# Minibinder interface with an IrrE N-terminal-like domain

Target, a bacterial IrrE N-terminal-like domain-containing protein: MKNHEIKFSRALNFVKQNFPKVSLVEDFKHQEQKGTYNPLTHQITLNEKFSHMILHELGHHITVSLIKIAGNPFKEYAKNEVLAELTAYLLMKSFDEHINYNFAYSNCWSNQITETFKLEEFITDFKAITHYLEKFTKKEVKHQWDVKQPQLNH

Starting binder: MSDAEKIILIKEKLRKLIKEDGDLSDRDREFIEKLAELSVKMEKLAEEYKEKEENGEEIDEELEEEINEVGNEFFDEVAEYWLEVIND

In silico complex, binder last:
């Protein structure tokens, strides 16, 4: 099994164990499509076996539906993507995993980080996200992340 | 406004935002300094990207690589700060 598929399985298990309202749908036939999150149904569609994809979409679930800091999806798309990616990055870092995010294909940094008044919003959102994520940094939760589900003993 | 002046203004803003009460630790000050420096770098790169995009110019590989490097360094700093703060 490829290393990234092992990490995908751990992320999948983490979501299943900790976010029971999320439904996960695998659609690997459409690999050219990106993962999605539906805020009305709480469905995450997974098109590739990468942990980053799951956690990014989970980031949307957390920031849109749980702590509700995300902006209007039609007017503030860039902000919402930064919030989802920040959430994913923090989770992956807390599980001792690292990714290189492709910021060159996202121009939301100029609108979210660099303007003075948006800096206040970013720090506020950062604090809200980290406060929510604190429960997942405890040793017991990290242990669940590192352990595969037991196979049936027969 | 010069980059140094921008960094100073951003640091002042961050100090107020990071802790409403209490003194800043050495780690807090380090985080604020680094984040302010990265924010100015990101602003300059974002402006260059926007200018090229608006002019219909292709984004060259060097600009792409620099944006990715600075952006990932920014997210790494934020994540490291969080992990160190919550583990203390």
């Amino acid at each position: 099994m490829k290393n990234h598929e092992i990490k995908f399985s751990r992320a999948l298990n983490f979501v299943k164990q900790n976010f029971p309202k999320v439904s996960l749908v695998e659609d690997f036939k459409h690999q050219e499509q990106k993962g999605t999150y539906n805020p009305l149904t709480h469905q995450i569609t997974l098109n590739e076996k990468f942990s980053h994809m799951i956690l990014h979409e989970l980031g949307h679930h957390i920031t849109v539906s749980l702590i509700k800091i995300a902006g209007n999806p039609f007017k503030e798309y860039a902000k919402n993507e930064v919030l989802a990616e920040l959430t994913a990055y923090l989770l992956m870092k807390s599980f001792d995993e690292h990714i290189n995010y492709n910021f060159a294909y996202s121009n939301c940094w100029s609108n979210q980080i660099t303007e003075t008044f948006k800096l206040e919003e970013f720090i506020t959102d950062f604090k809200a996200i980290t406060h929510y994520l604190e429960k997942f940094t405890k040793k017991e939760v990290k242990h669940q992340w590192d352990v595969k589900q037991p196979q049936l003993n027969h | 406004m010069s980059d140094a002046e921008k960094i100073i203004l951003i640091k002042e803003k961050l100090r107020k935002l990071i802790k409403e009460d209490g003194d800043l630790s050495d780690r807090d000050r380090e985080f604020i300094e680094k984040l302010a420096e990265l924010s100015v770098k990101m602003e300059k790169l974002a402006e260059e990207y926007k200018e090229k995009e608006e002019n219909g110019e292709e984004i060259d590989e060097e600009l792409e690589e620099e944006i990715n490097e600075v952006g990932n360094e920014f997210f790494d700093e934020v994540a490291e700060y969080w992990l160190e703060v919550i583990n203390d």

All structures and binding outcomes here were computed, with no affinity measurements behind them.

## Contacts along binder helices 1 and 3

The first variant, F74H/D76Y, changed binder helix 3. Phe74 had rested against target Trp109, Ile113 and Phe122, while Asp76 hydrogen-bonded to target Tyr89 and formed a salt bridge with Lys93. Predicted binding fell steeply, so the starting binder remained the working design. The variant could not be placed reliably; a polar ring facing hydrophobic residues may have been responsible.

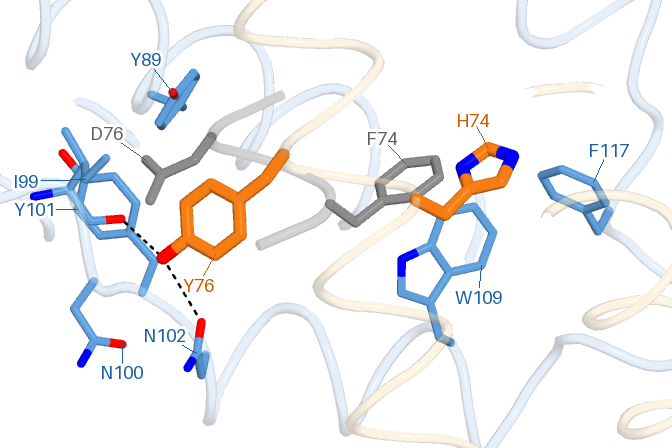
F74H/D76Y near target Tyr89 and Trp109, with old side chains gray, new ones orange and target residues blue. These views use one predicted model apiece and draw its polar contacts as dashes; the description keeps to bonds found in a majority of the models.

K13W/L14V/L17R altered helix 1, where Lys13 had touched target Thr116 and Glu120, Leu14 target Leu119 and Ile123, and Leu17 target Glu120 and Ile123. The modelled effect was about neutral. The binder shifted and all three contacts thinned, but position 17 kept its backbone hydrogen bond to target Lys127, suggesting a fairly forgiving patch.

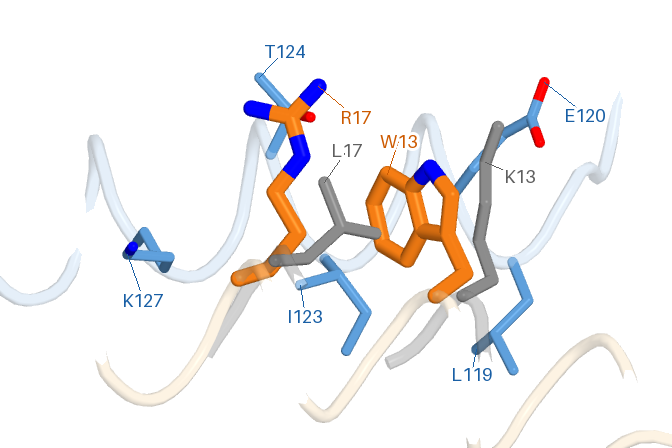
K13W/L17R near target Glu120 and Ile123, with the old binder overlaid on the new pose.

Y49F/E64Q/D76N replaced Tyr49, which bonded to the backbone of target Ala104; Glu64, which touched Ala104; and the salt-bridging Asp76. The variant was predicted to roughly match the working design. In a shifted pose, Phe49 lacked the hydroxyl for its bond, Gln64 met target Phe103, and Asn76 still bonded to target Tyr89. Binder Glu80 took over the bridge to Lys93, perhaps compensating.

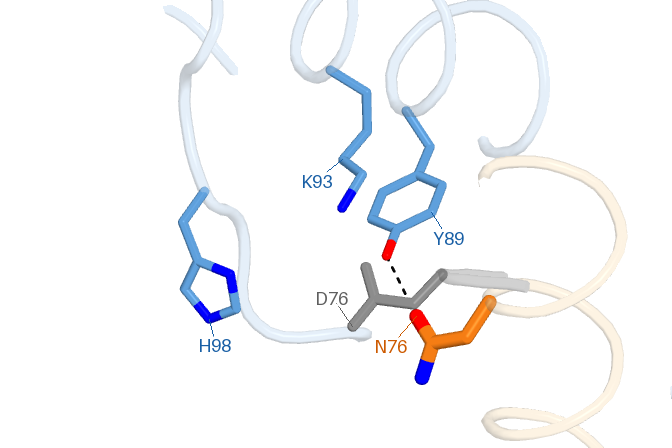
D76N beside target Tyr89 and Lys93.

L17K/I18T changed Leu17, against target Glu120 and Ile123, and Ile18, which had no steady contact. The pair seemed to do little to predicted binding. Lys17 kept leucine's contacts, probably through its hydrocarbon stem. The Thr18 backbone gained a bond to target Lys127, while helix 2 lost some contact.

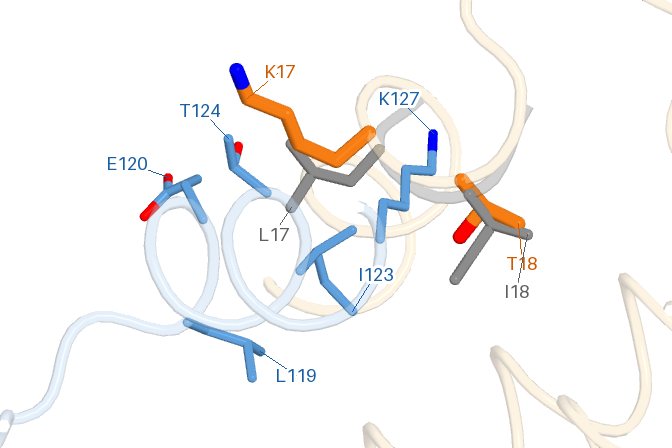
L17K/I18T near target Ile123 and Lys127.

L14F/Y81L replaced Leu14, against target Leu119 and Ile123, and Tyr81, which had no steady partner. Per the model, binding moved downward. No dependable pose emerged, though phenylalanine may have been too bulky at position 14.

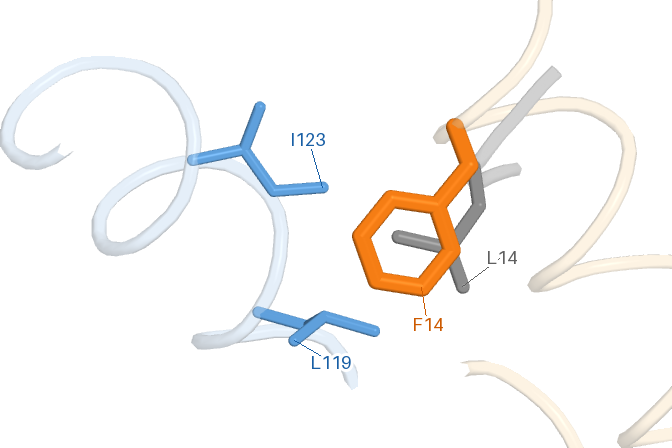
L14F beside target Leu119 and Ile123.

K13Y/L14F/K19E put rings at Lys13 and Leu14, which faced target Thr116, Leu119, Glu120 and Ile123, and reversed the charge of non-contacting Lys19. The predicted effect was negative, with placement again uncertain. Both L14F variants lost ground while the L14V variant held level, hinting at a size limit.

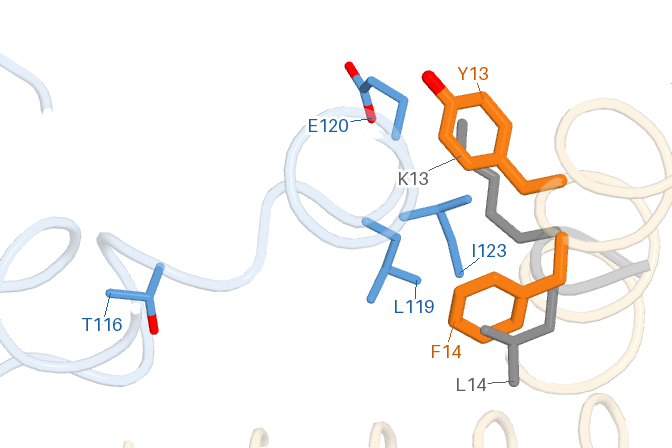
K13Y/L14F near target Leu119 and Glu120.

I67V/D76Q/L83F changed Ile67, against target Phe103 and Ala104; Asp76, bonded to target Tyr89 and Lys93; and Leu83, against Lys93. This variant was expected to bind about as well as the working design. The pose moved, bringing Val67 to target Trp109, Ser110 and Ile113, and Phe83 to target Leu90, Lys93 and Ser94. Gln76 only grazed Tyr89, so new packing may have offset the lost bonds.

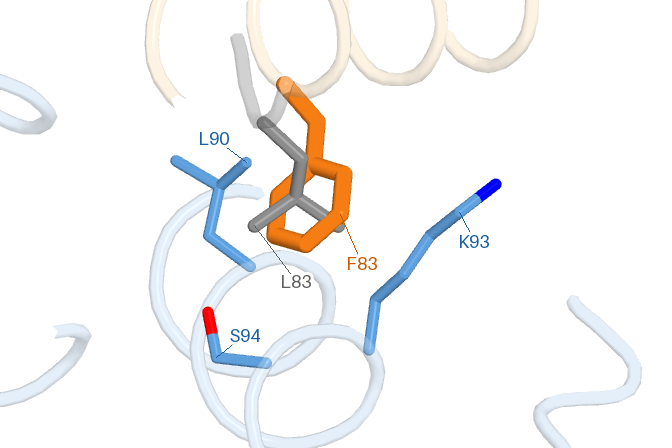
L83F against target Leu90, Lys93 and Ser94.

## The faces of binder helices 2 and 3

M42V/Y81V/I86H changed Met42, against target Trp109 and Thr114; the unengaged Tyr81; and Ile86, against target Glu134. The combination appeared to hurt modelled binding and left the pose unresolved. Valine may have lacked methionine's reach, but no mutation was isolated.

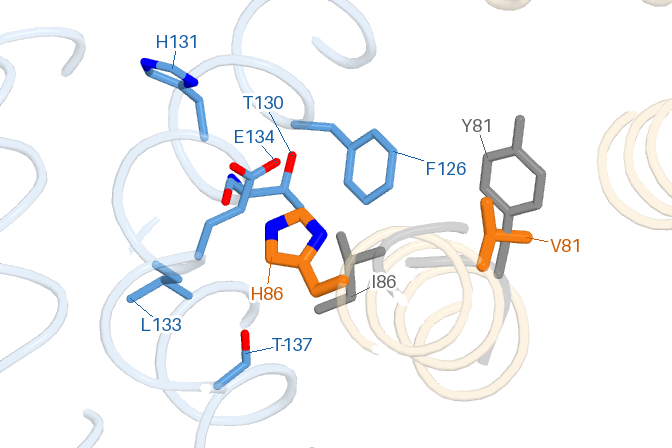
Y81V/I86H near target Phe126 and Glu134, with the variant overlaid on the earlier pose.

I8E/E64K/F75D changed non-contacting Ile8; Glu64, beside target Ala104; and Phe75, which sat among target Glu85, Leu86, Tyr89, Phe103 and Trp109. Computed binding dropped sharply, and no trustworthy pose remained. A carboxylate in that largely hydrophobic pocket, near Glu85, was the likeliest cause.

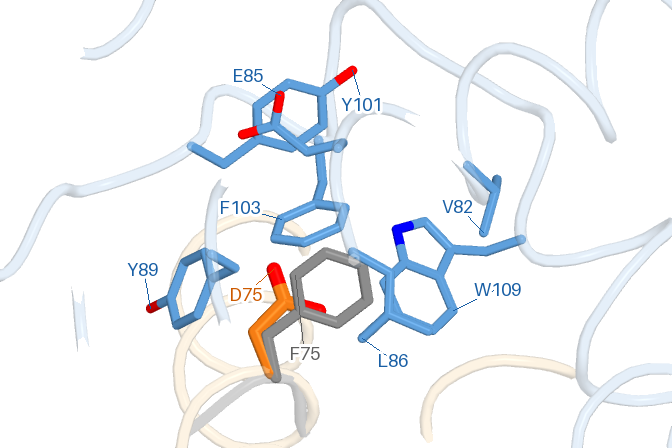
F75D near target Glu85, Tyr89 and Phe103, with the variant overlaid on the earlier pose.

F74A/F75V/L83I shrank both phenylalanines flanking target Trp109 and reshaped Leu83, beside target Lys93. The effect on predicted binding was negative. The model could not settle on a placement, plausibly because small side chains left both hydrophobic sites underfilled.

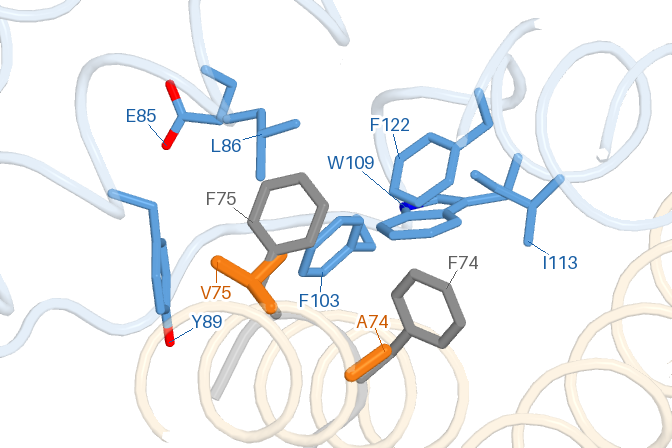
F74A/F75V near target Phe103, Trp109 and Phe122, with the variant overlaid on the earlier pose.

N72H/V78L changed Asn72, which touched target Asn100 and Phe103 and bonded to the Tyr101 backbone, and Val78, against target Phe126. The variant was predicted to far outperform the working design and replaced it. His72 kept the backbone bond and lay against Tyr101 and Phe103, while Leu78 reached target Phe122 as well as Phe126. Fuller packing on aromatic residues probably outweighed a few losses elsewhere, though the credit could not be divided.

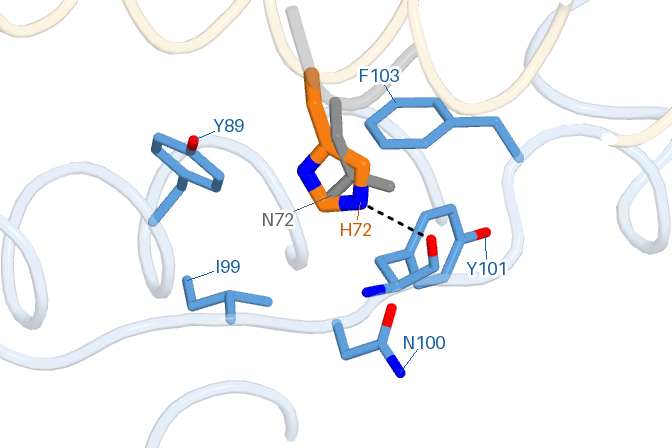
N72H beside target Asn100, Tyr101 and Phe103.

M42F/E43D/N87Q changed Met42, now against target Trp109 and Ile113; Glu43, near the like-charged target Glu115; and Asn87, hydrogen-bonded to target Thr137. The changes seemed to hurt predicted binding. Phe42 kept the same partners, Asp43 had none, and Gln87 only brushed the target. Losing the hydrogen bond, along with binder Leu14's contact with target Leu119, may have explained the decline.

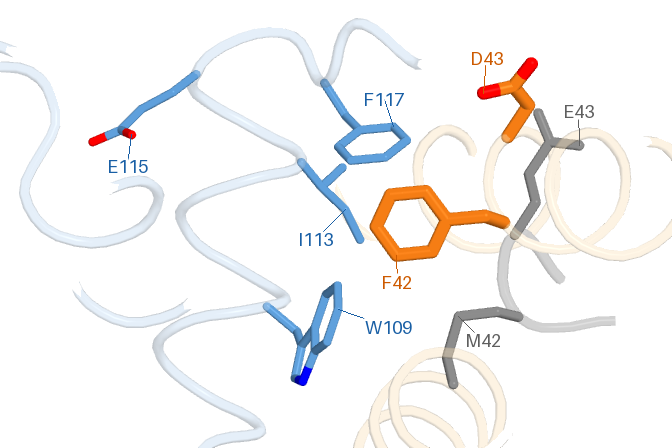
M42F/E43D near target Trp109, Ile113 and Glu115.

M42D/A46H/N68W replaced Met42, against target Trp109 and Ile113; Ala46, against target Thr114; and Asn68, bonded to the backbone of target Phe103 and Ala104. Modelled binding moved far downward. Asp42 almost lost contact, His46 met Ile113 and Thr114, and Trp68 traded the backbone bonds for one to target Asn107. The added bulk probably drove the accompanying shift, which pulled binder Phe75 off target Glu85 and Leu86.

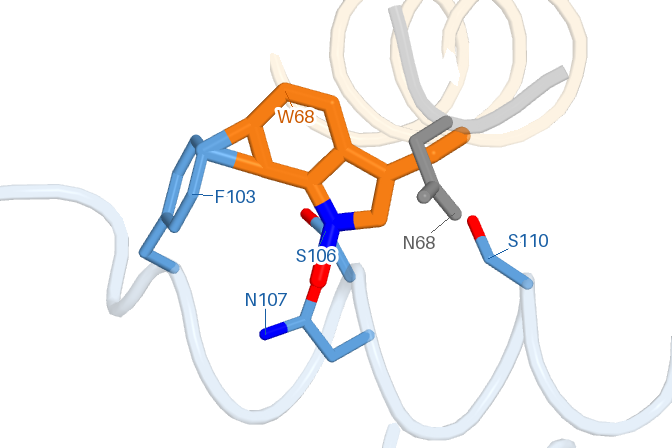
N68W near target Phe103 and Asn107, with the old binder overlaid on the new pose.

D60S/F75M changed Asp60, a loop residue without steady contacts, and Phe75, among target Glu85, Leu86, Tyr89 and Phe103. The computed effect was negative. Ser60 stayed unengaged, while Met75 reached target Trp109 but lost Glu85 and Phe103. A flexible chain apparently filled this pocket less well than a ring, and a new bond from binder His72 to target Tyr89 did not make up for it.

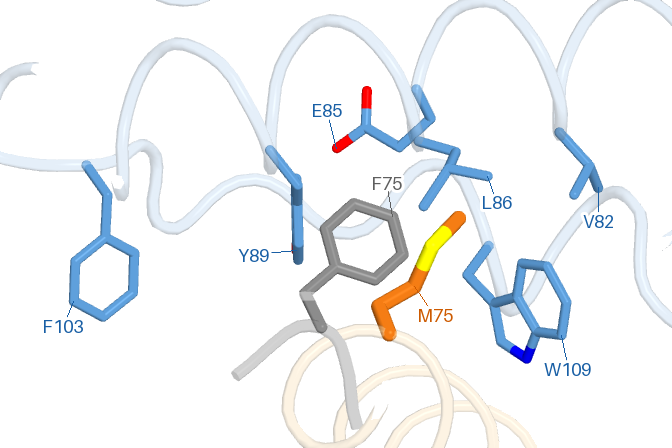
F75M among target Leu86, Tyr89 and Trp109.

I67M/F75L/W82S changed Ile67, against target Ala104; Phe75, in its pocket; and Trp82, which spanned target Leu90, Thr130, Leu133 and Thr137. The working design was predicted to remain much the better binder. The variant had no reliable pose, likely because two broad aromatic contacts went at once.

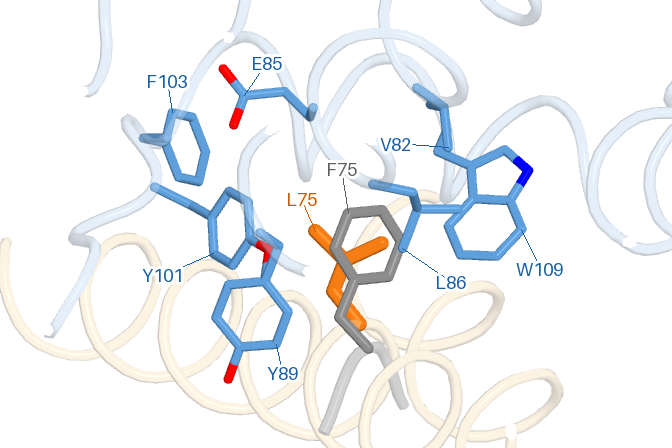
F75L near target Leu86, Tyr89 and Phe103.

## The patch around target Ile123 and Phe126

K13G/L17I/L35V changed Lys13, now grazing target Leu119; Leu17, against target Glu120 and Ile123; and Leu35, grazing Ile123. The trio appeared to help predicted binding and became the working design. Gly13 hardly reached the target, Ile17 kept leucine's contacts, and Val35 settled against Leu119. Binder Ser39 gained a bond to the backbone of target Ile113, and binder Met42 and Glu43 met target Thr114. Smaller side chains may have let helix 2 sit closer.

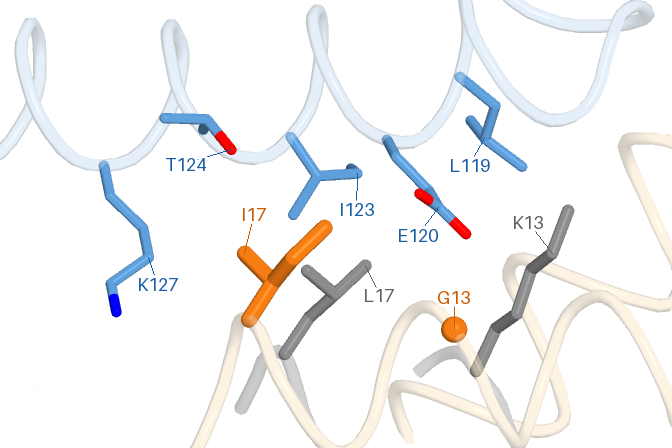
K13G/L17I near target Glu120 and Ile123.

F31Y/I86V altered two light contacts, Phe31 with target Phe126 and Ile86 with target Thr130 and Glu134. Per the model, binding fell a long way. Tyr31 skimmed target Ile123 and Val86 sat more firmly, which explained little. However, binder Val35, Ser39 and Met42 lost their recently gained contacts, so the added hydroxyl may have unsettled helix 2.

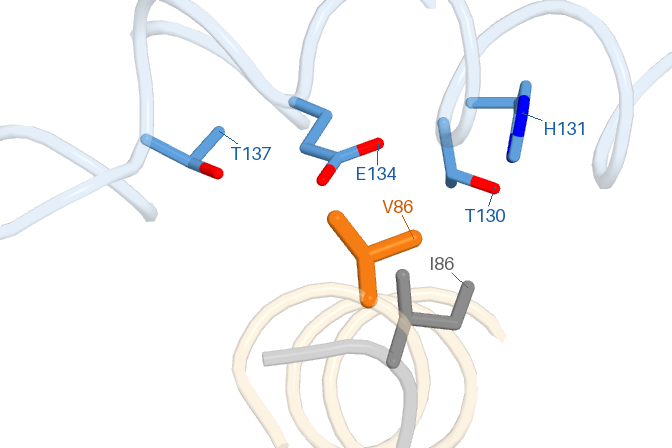
I86V beside target Thr130 and Glu134.

I10K/I17T/Y81P changed Ile10, grazing target Thr116 and Leu119; Ile17, against target Glu120 and Ile123; and Tyr81, now against target Phe126. The predicted effect was strongly negative. The binder shifted, with Lys10 grazing Leu119, Thr17 losing Ile123 and the backbone bond to target Lys127, and Pro81 meeting target His143. Proline may have distorted helix 3, though it was not tested alone.

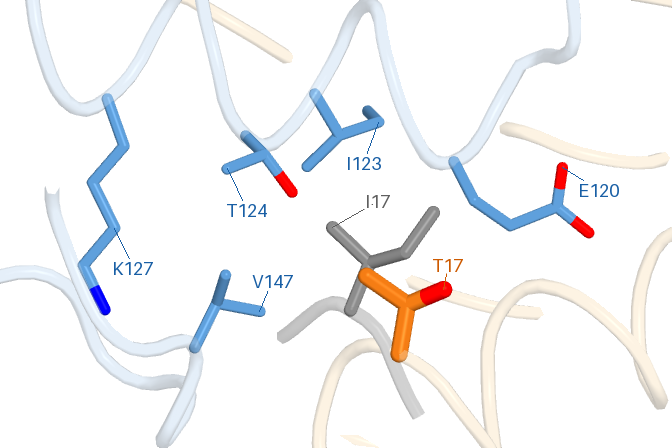
I17T near target Glu120, Ile123 and Lys127.

## The whole interface

The best design carried K13G/L17I/L35V/N72H/V78L. It was predicted to bind far better than the starting binder, with a confidently modelled interface.

Final binder: MSDAEKIILIKEGLRKIIKEDGDLSDRDREFIEKVAELSVKMEKLAEEYKEKEENGEEIDEELEEEINEVGHEFFDELAEYWLEVIND

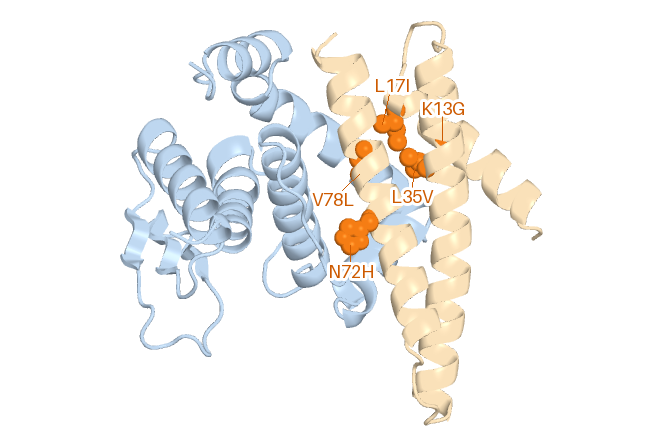
The final complex, with the target pale blue, the binder pale orange and the mutated side chains as orange spheres.

The predictions favored a hydrophobic face on binder helix 3: Phe75 among target Leu86, Tyr89 and Phe103, Phe74 and Leu78 against target Phe122, and Trp82 across target Leu90, Phe126 and Leu133. Beside it, they favored compact hydrogen-bonding side chains, Asn68 and His72, along the backbone of target residues 101 to 104. Binder Asp76 paired with target Tyr89 and Lys93, although variants with an amide there held level.

On helices 1 and 2, the models preferred aliphatic Leu14, Ile17 and Val35 around target Leu119 and Ile123, Met42 against target Trp109 and Ile113, and Ser39 bonded to the Ile113 backbone. Binder position 17 also tolerated long basic side chains.

Every variant replacing binder Phe74, Phe75, Trp82, Met42 or Tyr81 was predicted to bind worse, as were those with a ring at 14 or 68 or tyrosine at 31. These mutations always came with others, so each warning remained an inference. The most consistent was to avoid removing the ring at position 75.